Student: One glutamate near the target's N-terminus meets an arginine, a valine and two aromatic rings of our nanobody. The target is a reactive intermediate/imine deaminase from Actinomycetes.

Target sequence: MEKLTSNELPRPAGPYSHVVVANGFAFTAGFGPHDPVTGELPDGIEAQTEAVIRNVERALAAVNLDLSSVVKVTAHLADLADFAAYNRVYERMFPAPYPVRTTVGSQLSGFLVEIDVVAALPQ

Starting nanobody: DVQLVESGGGLVQPGGSLRLSCAASGRTFSLRSYGWFRQAPGKEREFVVAISAKGKTKDAVSLEGRFTISRDNAKNTVYLQINSLRPEDTAVYYCASRFGNDLTDYDEEDSWVYWGQGTLVTVSS

Modelled complex:
Amino acid sequence: MEKLTSNELPRPAGPYSHVVVANGFAFTAGFGPHDPVTGELPDGIEAQTEAVIRNVERALAAVNLDLSSVVKVTAHLADLADFAAYNRVYERMFPAPYPVRTTVGSQLSGFLVEIDVVAALPQ
Amino acid sequence: DVQLVESGGGLVQPGGSLRLSCAASGRTFSLRSYGWFRQAPGKEREFVVAISAKGKTKDAVSLEGRFTISRDNAKNTVYLQINSLRPEDTAVYYCASRFGNDLTDYDEEDSWVYWGQGTLVTVSS
Repeated sequence: MEKLTSNELPRPAGPYSHVVVANGFAFTAGFGPHDPVTGELPDGIEAQTEAVIRNVERALAAVNLDLSSVVKVTAHLADLADFAAYNRVYERMFPAPYPVRTTVGSQLSGFLVEIDVVAALPQ
Repeated sequence: DVQLVESGGGLVQPGGSLRLSCAASGRTFSLRSYGWFRQAPGKEREFVVAISAKGKTKDAVSLEGRFTISRDNAKNTVYLQINSLRPEDTAVYYCASRFGNDLTDYDEEDSWVYWGQGTLVTVSS
């Protein structure tokens, strides 16, 4: 089992790893839309969804995987009224065939979307 | 788990060359980074050279480029080429493995997860 942080990602806001590799899977932390260098948030749900998915990509790159290796997505939206806009960006960025997904409404501190994923390592 | 087995150590004369091999187990070889460390008698283990999954390398500056790492993804094997051998290169050489592509901390022993048992290189004086 390996627990990693990456300098390419926003510093952890608490006591957690960016990625944990265990039993043939990579588990990511939940990422908000924060810029990895400045911490700044883009405006609006579409820009924030793209920024979140870019942070997920950076986490997967630390173990040399990409979005095609993702098997499970958990997404949290501050407002479920944003689902259609979030889903448009998601469809553009994730390659088919798609992973399983859960999307729920959640109280988020100062941003609109947060995502974590599980990816499979090669057999 | 990754198992690492070094080979190719032995007795060599000063000015000679030697190639060490590190055979790695598992199906994640191409996704991992590999490094070589060495430990001379009575000294702490020290960083020699490392290579990322993408082929980027980091060398210990004090070793003056005499140590070259390479990897063969088809054979799940990492190599260390040692040129212009000197008596101070006498050490046990260890192969190590980790995830992560950030070369900044490759010289930190504690950033490496899996270790081989080592192979002894002796350079005659």

Tutor: That is target E2, which forms a salt bridge with binder R32. Numbering runs sequentially along each chain, and all edits are to the binder. Every structure and outcome here is computed, not measured.

Student: What does L31→T do in CDR1?

Tutor: L31 rests against target N64 and P122, and its backbone hydrogen-bonds to N64. Threonine is predicted to impair binding severely. No reliable pose emerges, perhaps because the shorter, polar side chain cannot fill leucine's place.

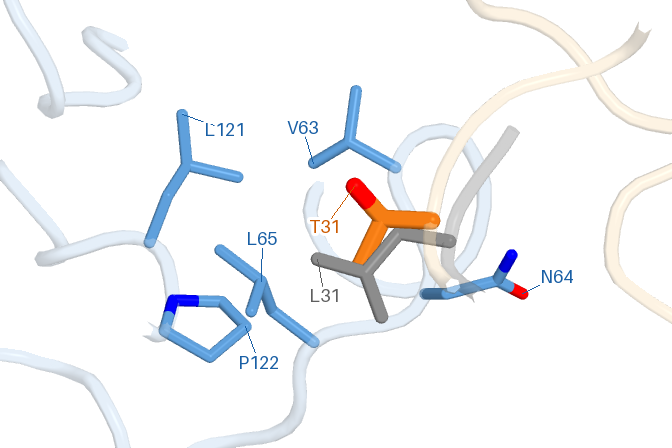
L31→T, with the old side chain gray, the new one orange, and target residues including N64 and P122 blue. The close-ups each come from a single predicted structure, whose polar contacts are dashed; some don't hold up in repeat predictions, and the text doesn't count them.

Student: And G100→F in CDR3?

Tutor: G100 shares a backbone-to-backbone hydrogen bond with target A62. This candidate is predicted to bind far more weakly. Its placement is uncertain, but such a close backbone approach may leave no room for a ring.

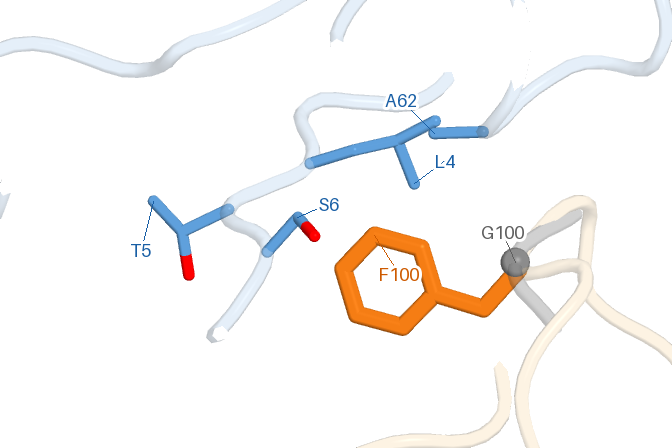
G100→F beside target L4, T5, S6 and A62.

Student: What about A53→K + G100→N?

Tutor: A53, in CDR2, grazes target N64, while G100 bonds to A62. The pair is predicted to diminish binding greatly, with no dependable pose. Losing glycine may matter again, though neither edit is isolated.

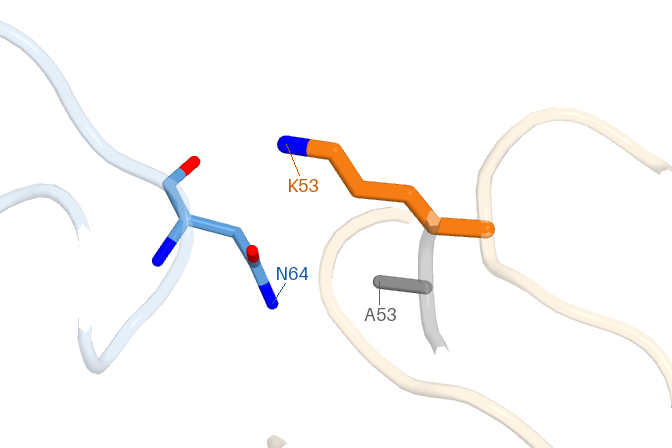
A53→K near target N64.

Student: How does N101→L + V113→N fare?

Tutor: Both are in CDR3. N101 hydrogen-bonds to target N64 and the backbone of A61, and V113 leans on target E2. The modelled interface deteriorates sharply, leaving no clear arrangement. Leucine's side chain cannot make those bonds, but either edit could be responsible.

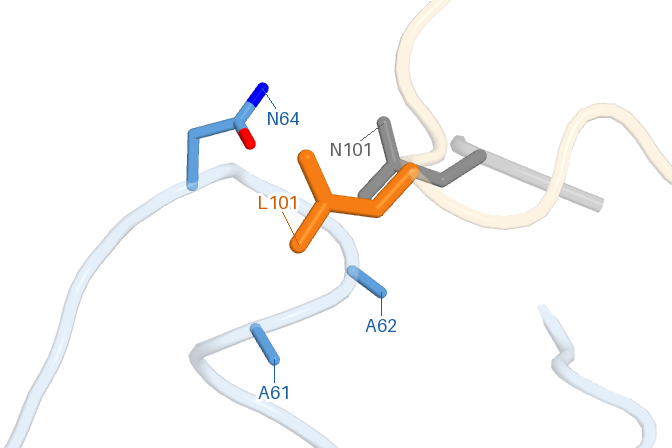
N101→L with target A61, A62 and N64.

Student: Suppose the only edit is V113→P, at that same contact with target E2?

Tutor: Predicted binding is essentially unchanged, so the starting design remains the incumbent, our best so far. Proline still touches E2, and binder F99 gains contact with target L121. Either compact nonpolar residue seems adequate.

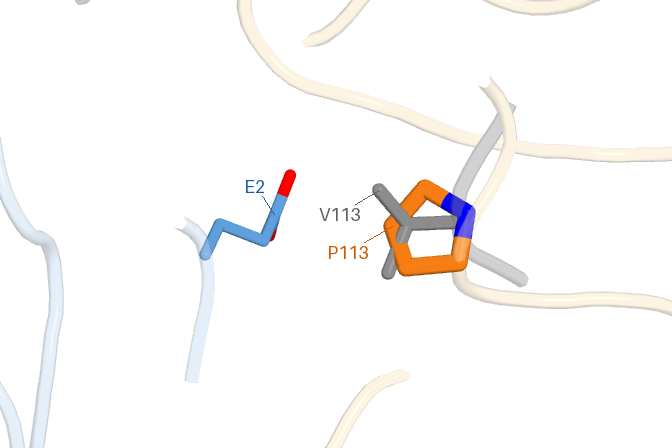
V113→P next to target E2.

Student: What happens with R32→I + N101→K?

Tutor: R32, in CDR1, supplies the salt bridge to target E2, and N101 bonds to target A61 and N64. The candidate is predicted to bind much worse and has no trustworthy pose. Isoleucine removes the charge and lysine may overshoot asparagine's partners, but their effects cannot be separated.

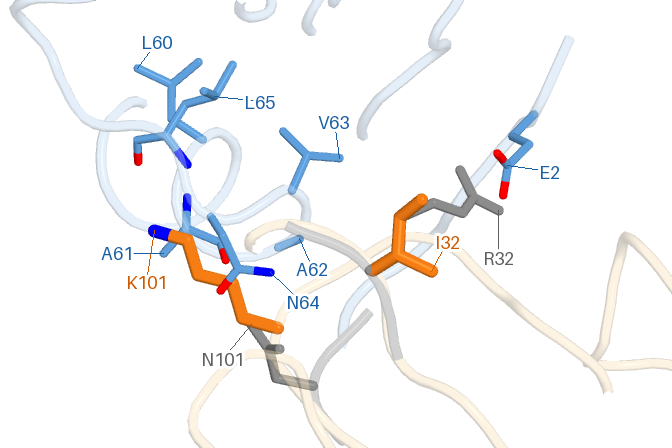
R32→I + N101→K laid onto the earlier design's pose, near target E2, A61 and N64.

Student: And D105→Y?

Tutor: D105 sits in CDR3 with no persistent target contact. Tyrosine is predicted to impair binding heavily. It has no lasting contact either, so the contacts leave this unexplained.

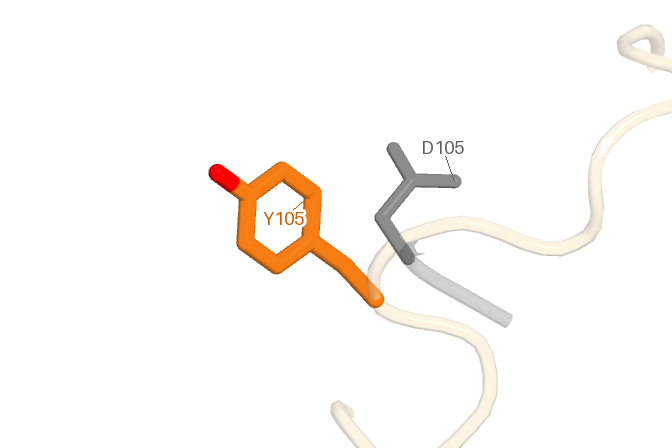
D105→Y, with no target residue close enough to draw.

Student: What about Y106→F next door?

Tutor: Y106 also lacks a steady partner on the target. This edit is predicted to improve binding and enters the incumbent. F106 makes no steady contact, while binder F99 gains one with target L121. An indirect effect on the loop is possible, but the same gain accompanies V113→P without benefit.

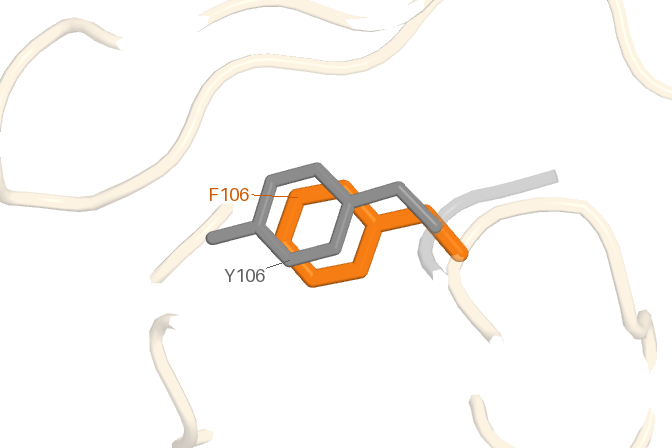
Y106→F, with no target residue within drawing range.

Student: With F106 carried forward, what does L31→A do?

Tutor: L31 has its backbone bond to target N64 and lies against N64 and P122. With alanine, the modelled interface deteriorates greatly. Only the packing against N64 survives, and binder N101 also loses its bond to N64. Binder F99 trades target L121 for L4. Leucine's bulk probably helps seat this whole region.

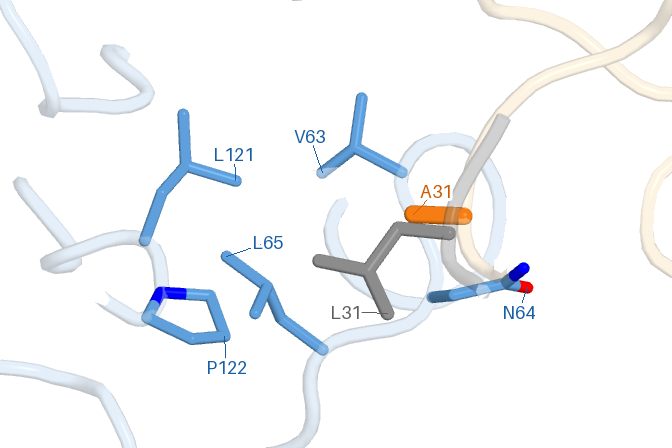
L31→A beside target N64, L121 and P122.

Student: And F99→I in CDR3?

Tutor: F99 nestles against target E2, V21, V63 and L121, with a backbone hydrogen bond to E2. The isoleucine candidate is predicted to bind far more weakly. No convincing pose appears, suggesting that this largely nonpolar patch needs a particular shape as well as hydrophobicity.

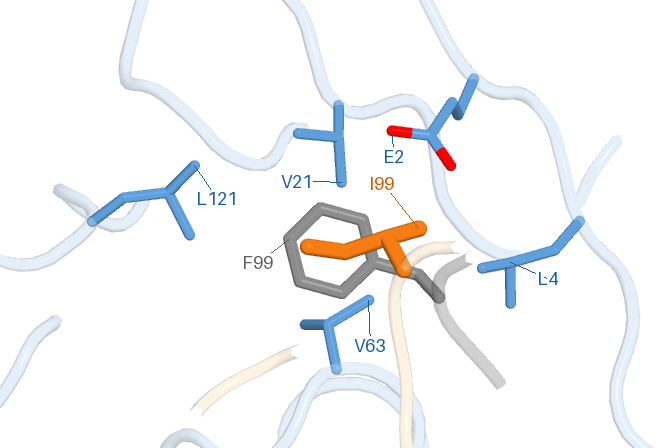
F99→I among target E2, L4, V21, V63 and L121.

Student: How about Y114→W?

Tutor: In the incumbent, this CDR3 tyrosine only brushes target M1 and E2. Tryptophan is predicted to diminish binding drastically, and the pose becomes uncertain. The larger ring may not fit, though such light contacts explain little.

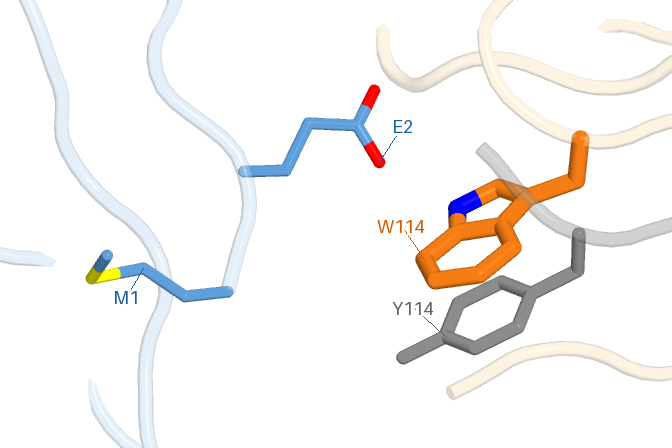
Y114→W near target M1 and E2.

Student: What does T104→E do?

Tutor: T104, in CDR3, just skims target N7. Glutamate is predicted to boost binding, making this the incumbent. E104 hydrogen-bonds to N7, and binder D102 shifts its bond to N7's backbone. Binder R27 and L31 gain contact with target P122 and L65, respectively. The longer side chain plausibly reaches N7 more easily.

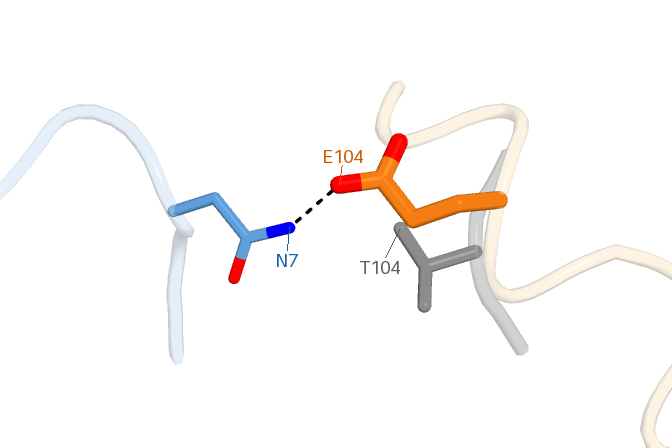
T104→E next to target N7.

Student: Keeping E104 and F106, what about F99→M?

Tutor: The ring still lies against target E2, V21, V63 and L121. This candidate is predicted to bind worse. Methionine keeps the backbone bond and most of the packing but loses L121. Binder R27 also leaves target P122, and binder D102 is no longer near the like charge of target E8. A flexible chain probably covers the patch less well than a flat ring.

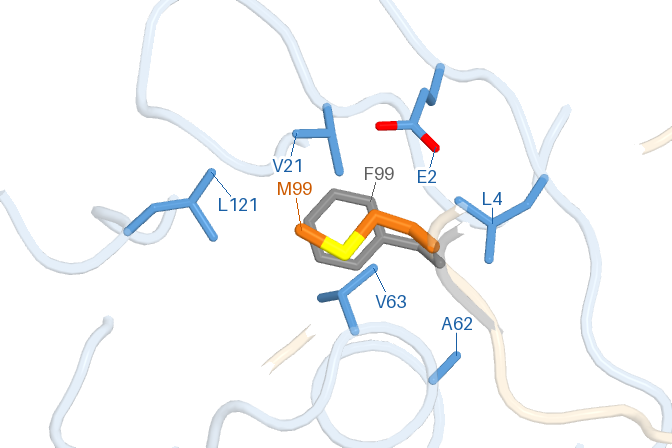
F99→M among target E2, V21, V63 and L121.

Student: And R98→G?

Tutor: R98, in CDR3, makes only glancing contact with target E2. Glycine is predicted to impair binding severely, with no reliable pose. Arginine may support the loop's shape or offer useful charge near E2, but the contacts do not settle it.

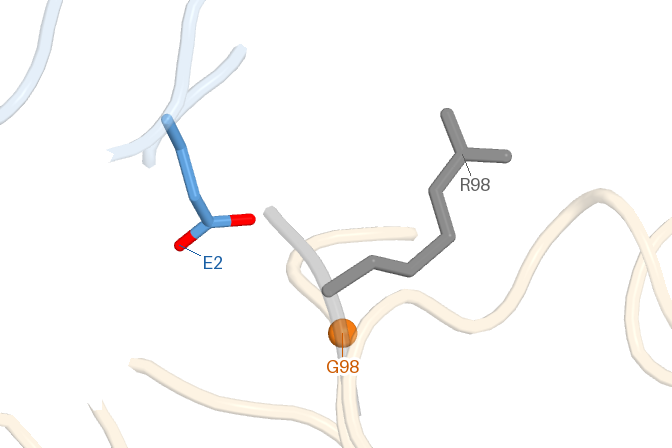
R98→G near target E2.

Student: How does S52→N + F99→Y fare?

Tutor: S52, in CDR2, has no steady target contact, while F99 covers target E2, V21, V63 and L121. The candidate is predicted to bind more tightly and becomes the incumbent. N52 has no steady contact either. Y99 keeps the backbone bond and touches E2, V21 and V63, with L4 replacing L121. An aromatic ring seems to suit the patch, but neither edit can take sole credit.

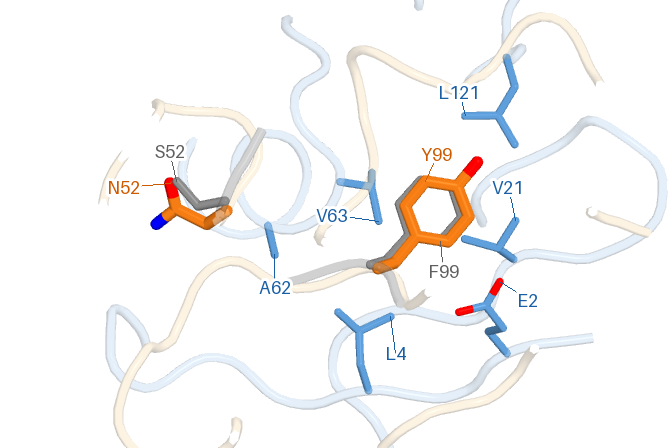
S52→N + F99→Y, with target residues including E2, L4, V21 and V63.

Student: On that incumbent, what does L31→R do?

Tutor: L31 still meets target N64 and P122, with its backbone bond to N64. The arginine candidate is predicted to bind far worse. Yet it keeps those contacts, adds a bond to N64's backbone and touches target L65, so the contacts alone do not explain the loss. Confining a flexible, charged chain where leucine fits may cost more than it gains.

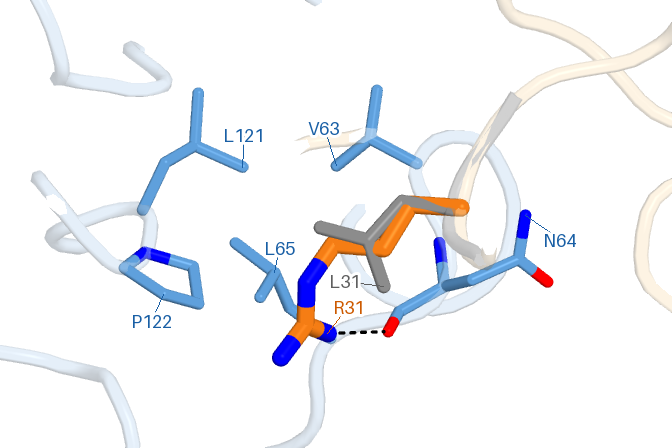
L31→R beside target N64, L65 and P122.

Student: Which design is best overall?

Tutor: The one carrying S52→N + F99→Y + T104→E + Y106→F. It is predicted to bind far more tightly than the start, with a confidently modelled interface.

Final sequence: DVQLVESGGGLVQPGGSLRLSCAASGRTFSLRSYGWFRQAPGKEREFVVAINAKGKTKDAVSLEGRFTISRDNAKNTVYLQINSLRPEDTAVYYCASRYGNDLEDFDEEDSWVYWGQGTLVTVSS

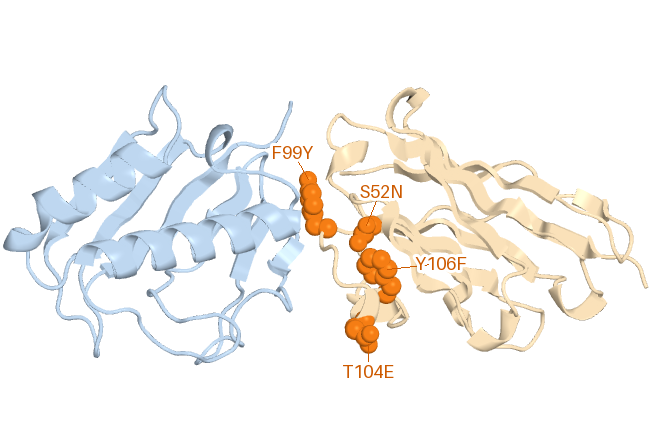
The whole final complex, with the target pale blue, the binder pale orange, and side chains that differ from the start as orange spheres.

Student: So what does this target want from a binder?

Tutor: The predictions favor an aromatic ring at binder position 99 over target V21 and V63, and leucine at 31 against target N64 and P122. They favor keeping G100 against the backbone of target A62. R32's salt bridge to target E2 and N101's bonds to target A61 and N64 also look worth preserving, although that evidence comes from paired edits.

At the binder's edges, they favor glutamate at 104 near target N7 and phenylalanine at 106, and accept valine or proline at 113. They disfavor small or charged replacements at 31, nonaromatic ones at 99, bulk at 100, glycine at 98, tyrosine at 105 and tryptophan at 114. A residue with little target contact is not necessarily free to change.